The binder covered a face formed by two helices near the N-terminus of a zinc ribbon domain-containing protein from Lachnospiraceae. This surface was largely hydrophobic, with acidic side chains along one edge. The starting design was a three-helix minibinder of 65 residues.

Target sequence: MTYDEIIEQLEITKSKIKEIARNEYGGESWNDDLDALTEAADIVADYSKVTAQASEMSQKYEQPAMAVRRAAGLYTCPLCGKRTQVGHTHCHWCGKKLSWDREAYADRDYPHMSTKGGRRR

Starting binder: SDKKDDIRKNIKRLEKIEKKVSGTNPKLAKIVKILIEILKIIKDGSNDSKKILELAEEIKEIVDD

Predicted complex (target, then binder):
């Protein structure tokens, strides 16, 4: 079940809970009880969205992707596209786990190609 | 945080509702019990989204019956 399907089910459940609560026994104010049920349903729906975002970030941290070589000594994160440092386990911008090939390490070990100032690139 | 306080207060309100309806509307009481369980998972900061999904599906089954 995808997070979008979960959110849809929680919205349907919220509507049905509100209907059941309105049909509860008369003679009492159900406004406070209905507010509590509505708030609970909203908290659960909001948490599902936040949990989806947190799960995506956790998968990003655990699944490696090879850094993209743009030029000699210029590597970028395959996820966010920002410049990365050869040998770092994770992109310091977005947290994506990185992998490196032997060419990346060769660029590092001959730094005149990869670490010269920004004046000439 | 303010979010944890709000969840705690909501759990207490739901516990009162569950007791109020337990003898007269067992379907609503069961739904409210499941909501309380989900809110406790959220309040504790658990990332147990699989358990929350299972509980939400259980609510759907009760509502669809």
């Amino acid at each position: 079940m995808t997070y979008d399907e979960i959110i849809e089910q929680l919205e349907i459940t919220k509507s049905k809970i509100k209907e059941i609560a309105r049909n509860e026994y008369g003679g009492e104010s159900w406004n406070d009880d209905l507010d509590a049920l509505t708030e609970a349903a909203d908290i659960v729906a909001d948490y599902s969205k936040v949990t989806a975002q947190a799960s995506e970030m956790s998968q990003k941290y655990e699944q490696p992707a090879m850094a993209v070589r743009r030029a000699a000594g210029l590597y970028t994160c395959p996820l966010c596209g920002k410049r990365t440092q050869v040998g770092h386990t994770h992109c310091h911008w977005c947290g994506k786990k990185l992998s490196w090939d032997r060419e990346a390490y060769a660029d590092r070990d001959y730094p005149h190609m990869s670490t010269k100032g920004g004046r000439r690139r | 945080s303010d979010k944890k306080d709000d969840i705690r207060k909501n759990i207490k309100r739901l516990e009162k509702i569950e007791k109020k309806v337990s003898g007269t509307n067992p379907k609503l009481a069961k739904i409210v019990k499941i909501l309380i369980e989900i809110l406790k998972i959220i309040k504790d900061g658990s990332n147990d989204s699989k358990k929350i999904l299972e509980l939400a599906e259980e609510i759907k089954e009760i509502v669809d019956d």

All structures and outcomes here were computed, and no affinity was measured. Each step made several substitutions in the binder and was compared with the working design, the best one up to that point.

## Step 1

Asn10Tyr + Val21Glu + Asn25Tyr + Ile59Thr was predicted to compromise binding. Binder Asn10 had hydrogen-bonded to the backbone of target Ala36 and lain against Ala40, while Asn25 had bonded to target Glu24. The variant had no reliable pose, but tyrosine may have been too large for the close approach at position 10.

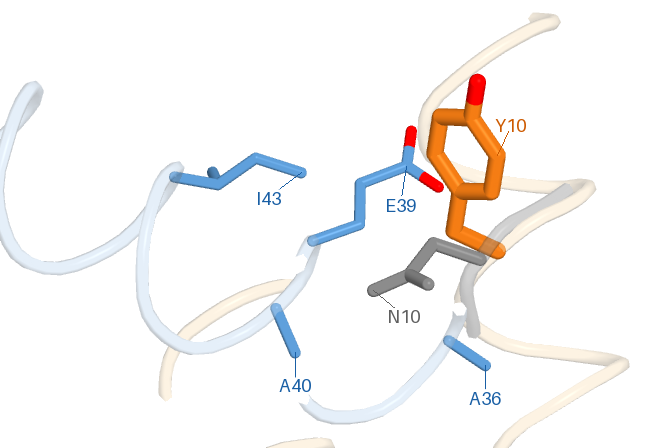
Asn10Tyr is overlaid on the earlier pose near Ala36, Glu39, Ala40 and Ile43, with the old side chain gray, the new one orange and target residues blue. Each close-up shows one of several predicted models, with close polar atoms joined by dashes; some don't hold up in repeat predictions, and the text doesn't count them.

## Step 2

With Leu14Lys + Leu28Ile, the binder ended up binding worse in the model, and its placement was uncertain. Leu14, in the binder's first helix, had rested on target Ala36 and Leu37, a nonpolar patch that probably offered nothing to a charged lysine.

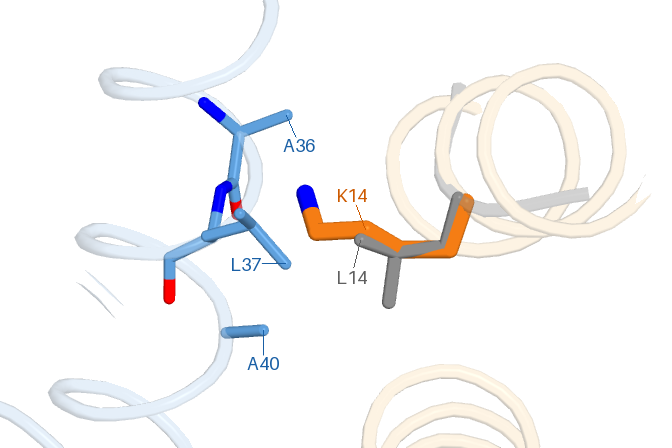
Leu14Lys is overlaid on the earlier pose beside target Ala36, Leu37 and Ala40.

## Step 3

Predicted affinity went down for Leu35Ile + Ile38Tyr + Leu39Gln + Lys60Glu. In the binder's second helix, Ile38 had met target Val44 and Leu39 had met target Ile43. No dependable pose emerged, though a bulky ring and a polar amide could each have disturbed this hydrophobic packing.

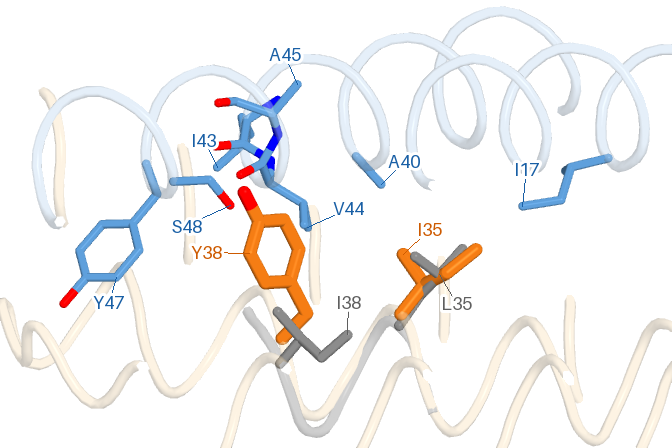
Leu35Ile + Ile38Tyr is overlaid on the earlier pose near target Ile17, Ala40, Val44 and Tyr47.

## Step 4

Ile17His + Leu39Ile + Ile52Glu + Leu53Ile appeared to weaken modelled binding. The original side chains had touched target Asp33, Ile43, Tyr47 and Ile6, respectively. The new arrangement was unresolved, but glutamate seemed a poor replacement for isoleucine against an aromatic ring.

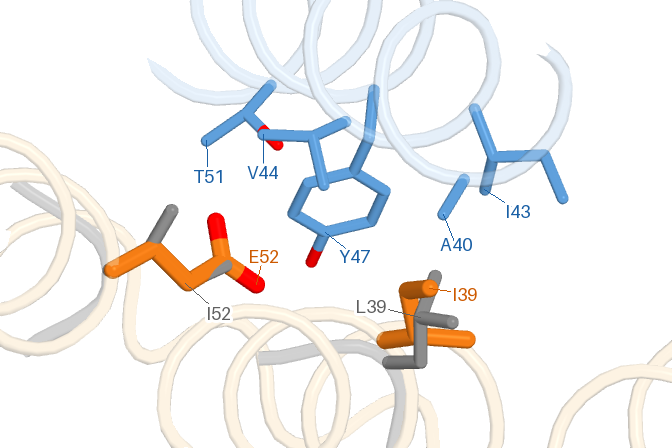
Leu39Ile + Ile52Glu is overlaid on the earlier pose near target Ile43, Val44 and Tyr47.

## Step 5

As for Asp6Arg + Val21Thr + Asn47Phe, the binder was predicted to bind better, and this became the working design. Binder Asp6 had made no steady contact, whereas arginine formed a salt bridge with target Glu39 and lay against Ile43. In the loop before the binder's third helix, Phe47 traded a hydrogen bond to target Tyr47 for packing against it. Binder Thr21, like valine, only grazed target Trp30.

Elsewhere, binder Asn10 gained a bond to the backbone of target Ala40 and binder Leu28 reached target Ile17, while binder Asp64 lost its salt bridge to target Lys16. Charge pairing and aromatic packing were both plausible sources of the gain.

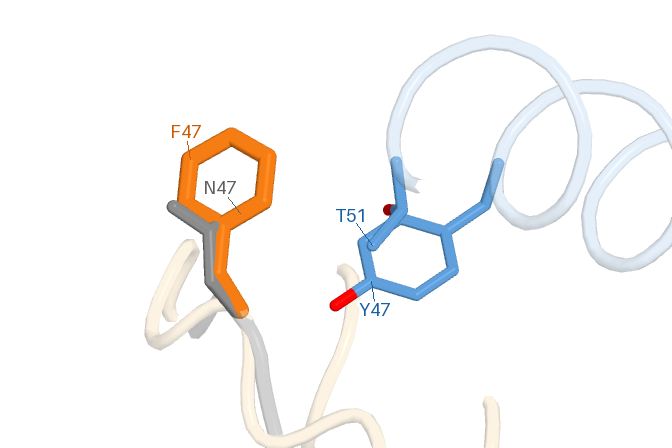
Asn47Phe is shown beside target Tyr47 and Thr51.

## Step 6

Predicted affinity fell sharply for Leu14Tyr + Leu28Phe + Phe47Ile + Leu53Ile, with no trustworthy pose. Tyrosine may have crowded the spot where binder Leu14 met target Ala36 and Leu37, and isoleucine removed the ring that had lain against target Tyr47.

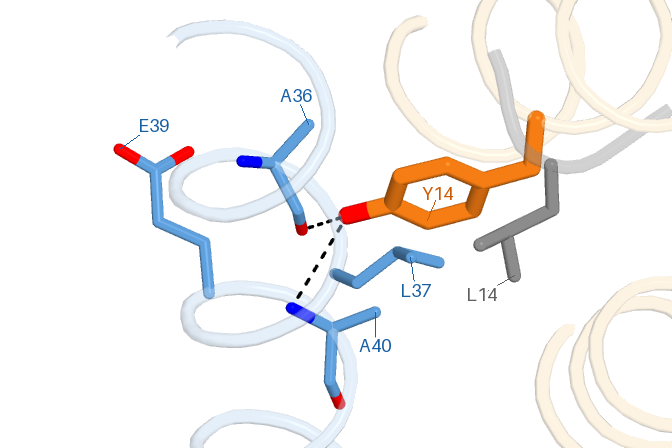
Leu14Tyr is shown near target Ala36, Leu37, Glu39 and Ala40.

## Step 7

Val32Tyr + Ile42Asn + Glu57Tyr was predicted to compromise binding severely. Binder Val32 and Glu57 had only brushed the target, but Ile42 had sat against target Ile43, Val44 and Tyr47. The variant could not be placed reliably, perhaps because asparagine was too polar for that cluster.

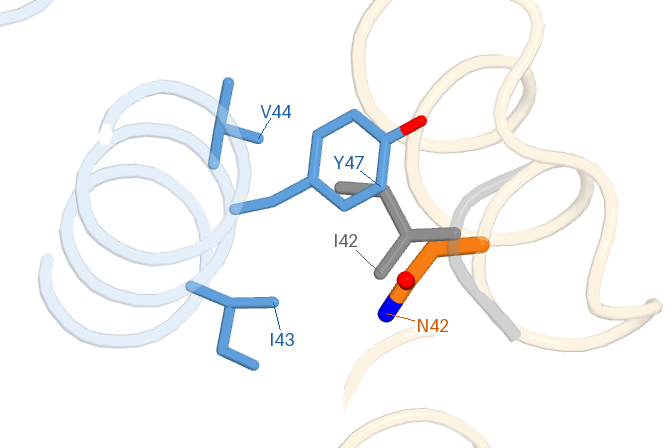
Ile42Asn is overlaid on the earlier pose beside target Ile43, Val44 and Tyr47.

## Step 8

With Ile7Met + Leu39Phe + Ile42Arg + Asp48Gly, modelled binding ended up far worse and the pose uncertain. Binder Ile7, Leu39 and Ile42 had all converged on target Ile43. Reshaping two of them and putting a charge on the third probably disrupted that shared packing.

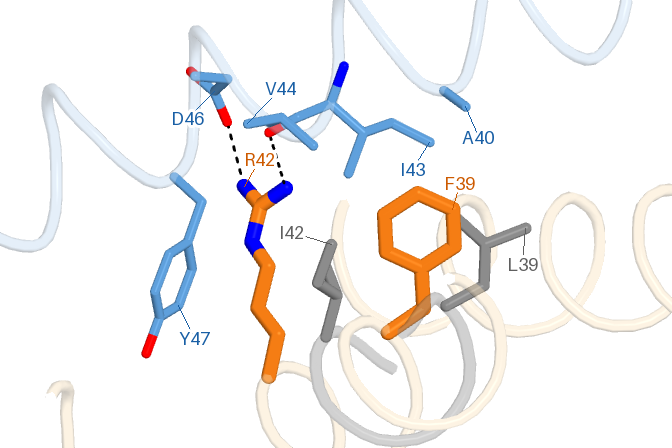
Ile42Arg + Leu39Phe is shown near target Ala40, Ile43, Val44, Asp46 and Tyr47.

## Step 9

Predicted affinity dropped steeply for Asn10Ser + Leu14Pro, and no clear pose remained. Serine offered less surface than asparagine to target Glu39, Ala40 and Ile43. Proline, which lacks a backbone amide hydrogen, may also have distorted the binder's first helix over target Ala36 and Leu37.

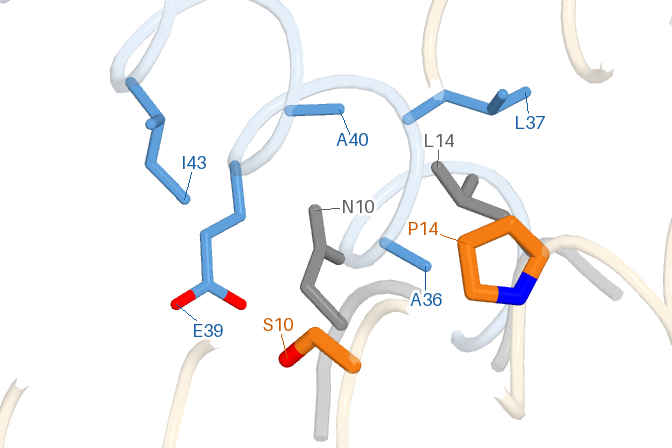
Asn10Ser + Leu14Pro is overlaid on the earlier pose near target Ala36, Leu37, Ala40 and Ile43.

## Step 10

Asn10Gln + Arg13Lys + Glu57Gln + Val63Ala appeared to reduce predicted binding. Binder Gln10 still touched target Glu39 and Ile43, but lost Ala40 and asparagine's hydrogen bonds to the backbone. Binder Lys13 stayed on target Ala36 without arginine's salt bridge to Glu39 or its bond to the Asp32 backbone.

Binder Ala63 no longer reached target Thr13, and Gln57 remained peripheral. Binder Leu14 and Leu39 also slipped off target Ala36 and Ala40, respectively, suggesting that the longer glutamine at position 10 may have held the helices apart.

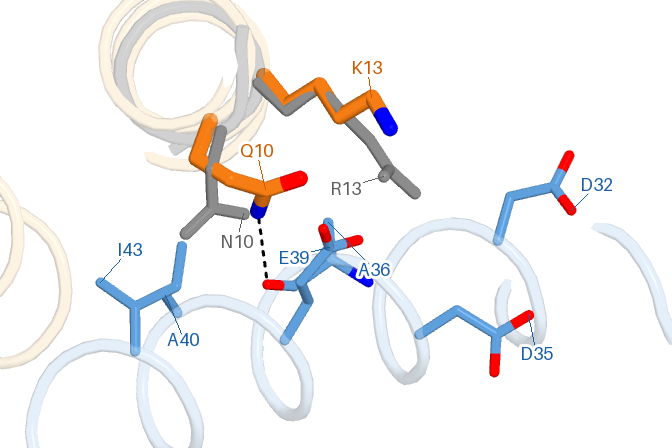
Asn10Gln + Arg13Lys is shown near target Asp32, Ala36, Glu39, Ala40 and Ile43.

## Step 11

As for Arg6Lys + Lys20Gly + Ser49Tyr, the binder was expected to bind much worse and had no settled pose. Glycine removed the side chain that had paired with target Asp33, and tyrosine replaced a small serine bonded to target Tyr3. Lysine kept the charge at position 6, but may have matched target Glu39 less well.

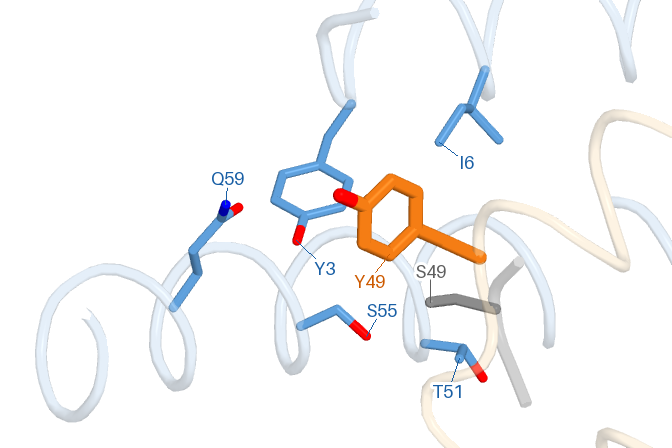
Ser49Tyr is shown near target Tyr3, Ile6 and Thr51.

## Step 12

Predicted affinity went far down for Arg6Glu + Leu39Ala + Lys60Arg. With the pose in doubt, two causes seemed likely. Glutamate put a negative charge where arginine had paired with target Glu39, and alanine gave up much of leucine's cover of target Ala40 and Ile43.

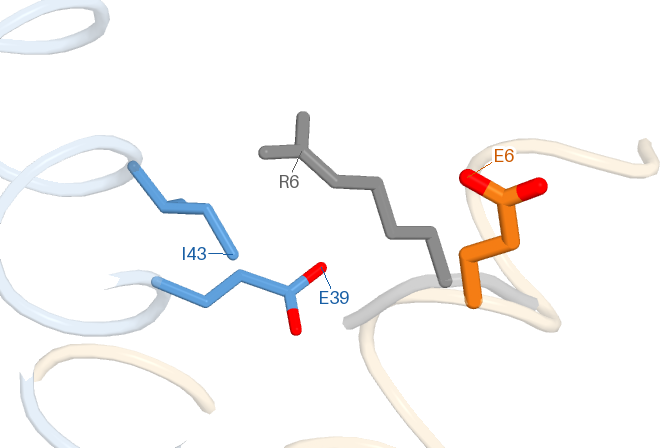
Arg6Glu is overlaid on the earlier pose beside target Glu39 and Ile43.

## Step 13

Arg6Asn + Ile42Asn + Phe47Val + Lys60Gln was predicted to damage binding heavily, leaving no credible pose. Asparagine could not keep the salt bridge to target Glu39. Binder positions 42 and 47 had both packed against target Tyr47, and making one polar and the other smaller probably left that ring poorly covered.

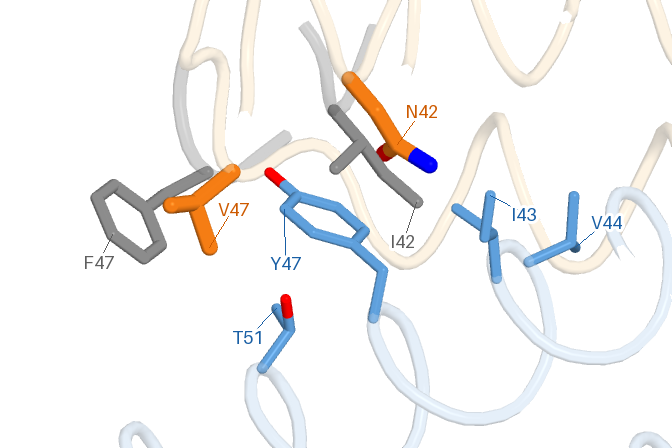
Ile42Asn + Phe47Val is shown near target Ile43, Val44, Tyr47 and Thr51.

## Step 14

With Leu14Ala + Lys60Leu, the binder ended up far weaker in the prediction, and its position was unclear. Binder Lys60 had leaned on target Gln9, and Leu14 on target Ala36 and Leu37. Alanine may have been too short to fill the latter site, though the two effects could not be separated.

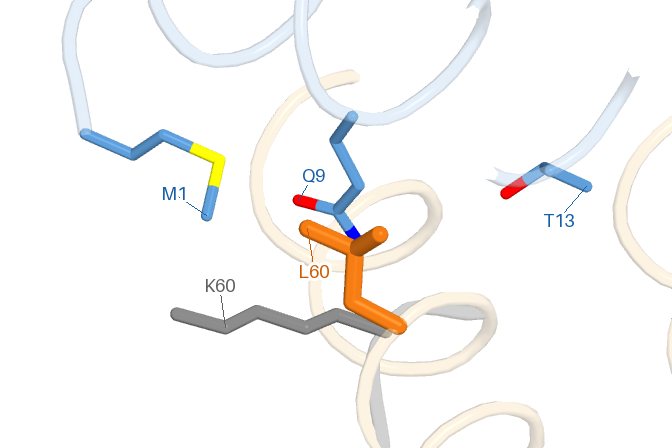
Lys60Leu is overlaid on the earlier pose near target Met1, Gln9 and Thr13.

## Step 15

Computed affinity declined greatly for Leu39Tyr + Leu53Phe + Ile59Met. The replaced residues had contacted target Ala40 and Ile43, Met1 and Ile6, and Thr13, respectively. No firm pose was available, but tyrosine at position 39 may have been too bulky for a site where other replacements had also accompanied losses.

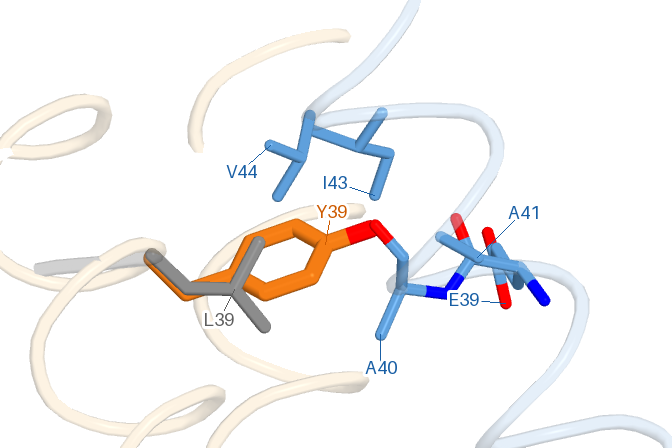
Leu39Tyr is overlaid on the earlier pose near target Ala40, Ile43 and Val44.

## Step 16

Asn10Asp + Phe47Lys appeared to compromise modelled binding badly, and the pose was unreliable. Aspartate could not donate asparagine's hydrogen bonds and would have brought a negative charge close to target Glu39. Lysine probably made a poorer partner than phenylalanine for target Tyr47.

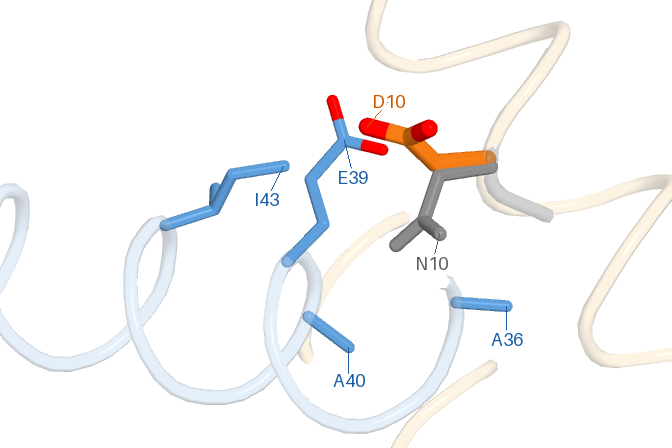
Asn10Asp is overlaid on the earlier pose near target Ala36, Glu39, Ala40 and Ile43.

## Step 17

As for Leu14Phe + Lys20Phe + Glu57Phe + Ile59Tyr, predicted binding ended up much worse, without a convincing pose. Phenylalanine at position 20 could not pair with target Asp33. At position 14 it kept leucine's hydrophobicity but was perhaps the wrong shape for target Ala36 and Leu37.

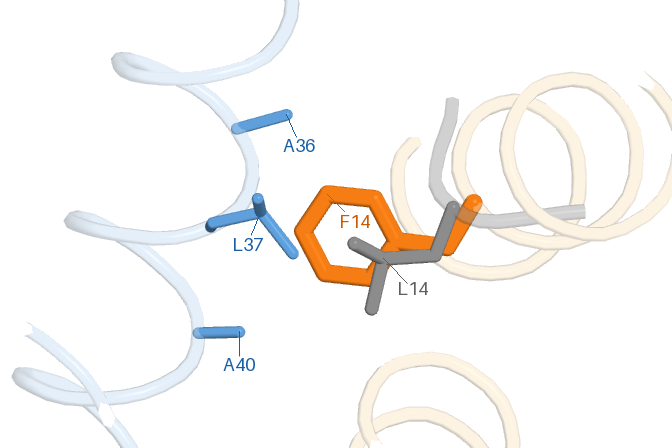
Leu14Phe is overlaid on the earlier pose beside target Ala36, Leu37 and Ala40.

## Step 18

Predicted affinity rose sharply for Ser49Asp + Leu53Phe, which became the working design. Both substitutions lay in the binder's third helix. Phe53 covered target Met1 and Ile6 as leucine had, presumably with more surface. Asp49 lost serine's hydrogen bond to target Tyr3 and only skimmed Tyr47.

Binder Arg6 gained a salt bridge to target Asp46, while binder Leu28, Ile42 and Lys60 lost their packing on target Ile17, Val44 and Gln9, respectively. These contacts did not explain so large a gain. Since Leu53Phe had also appeared in step 15, the loss there probably came from its companions.

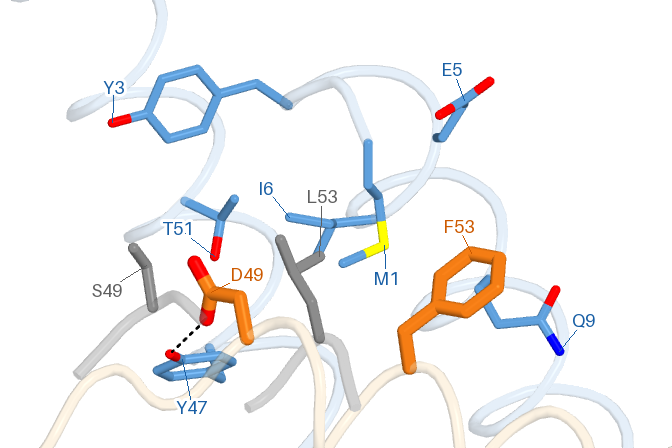
Leu53Phe + Ser49Asp is shown near target Met1, Tyr3, Ile6 and Tyr47.

## Step 19

Asn10Thr + Lys20Arg + Leu35Tyr + Ile42Met was predicted to boost binding, and all four substitutions were kept. Binder Thr10 retained the packing on target Glu39, Ala40 and Ile43 without asparagine's hydrogen bond, so that bond seemed dispensable. Binder Arg20 kept the salt bridge to target Asp33, added hydrogen bonds to Ser29 and lay against Trp30.

Binder Leu35 had lacked any steady contact, but tyrosine reached the target's first helix, packing against Gln9, Leu10 and Thr13 and hydrogen-bonding to Thr13 and the backbone of the other two. The flexible Met42 touched target Tyr3 and Val44 as well as Tyr47.

Elsewhere, binder Lys16 paired with target Asp33, and binder Phe47 and Glu57 gained hydrogen bonds involving target Tyr47 and Met1, respectively. No single substitution could be credited.

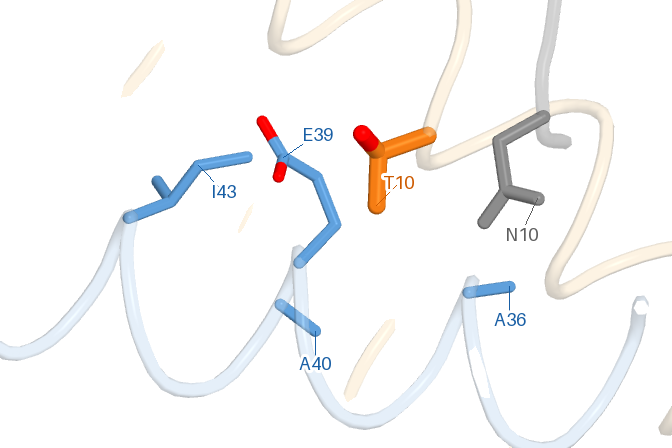
Asn10Thr is shown near target Ala36, Glu39, Ala40 and Ile43.

## The final design

The best design came from step 19 and was predicted to bind far better than the start, with a confidently modelled interface. It carried Asp6Arg + Asn10Thr + Lys20Arg + Val21Thr + Leu35Tyr + Ile42Met + Asn47Phe + Ser49Asp + Leu53Phe.

Final binder: SDKKDRIRKTIKRLEKIEKRTSGTNPKLAKIVKIYIEILKIMKDGSFDDKKIFELAEEIKEIVDD

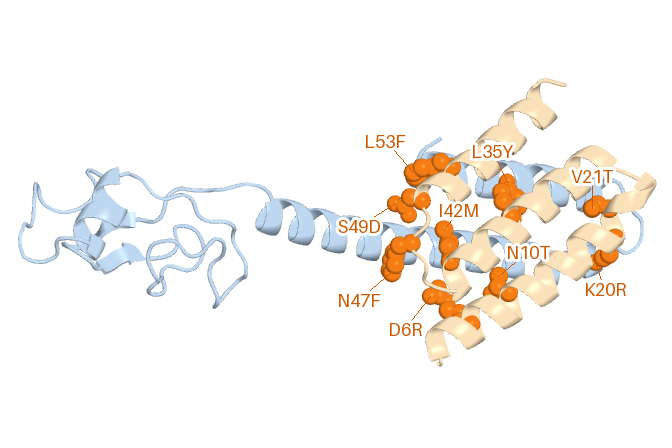
The whole final complex is shown with the target pale blue, the binder pale orange and side chains that differ from the start as orange spheres.

## What the target wanted

The predictions favored positive charge along the binder's first helix. Arg6 paired with target Glu39 and Asp46, while binder Arg13, Lys16 and Arg20 engaged target Asp32 and Asp33.

In the center, they favored compact side chains: threonine at binder position 10, Leu14 against target Ala36 and Leu37, and Ile7 and Leu39 against target Ile43. Every variant that replaced Leu14 or Leu39 was predicted to bind worse, although other substitutions always came with them.

Larger side chains suited the surrounding sites. Binder Met42, Phe47 and Ile52 gathered around target Tyr47, and binder Phe53 covered target Met1 through Tyr3 and Ile6. Binder Tyr35 combined packing and hydrogen bonding near target Thr13, and Asp49 bonded to target Tyr3 in the final model.

The predictions argued against acidic residues facing target Glu39, rings at binder positions 10, 14 and 39, strongly polar or charged residues at 42, and removal of the ring at 47. These preferences were inferred from grouped substitutions and remained untested by experiment.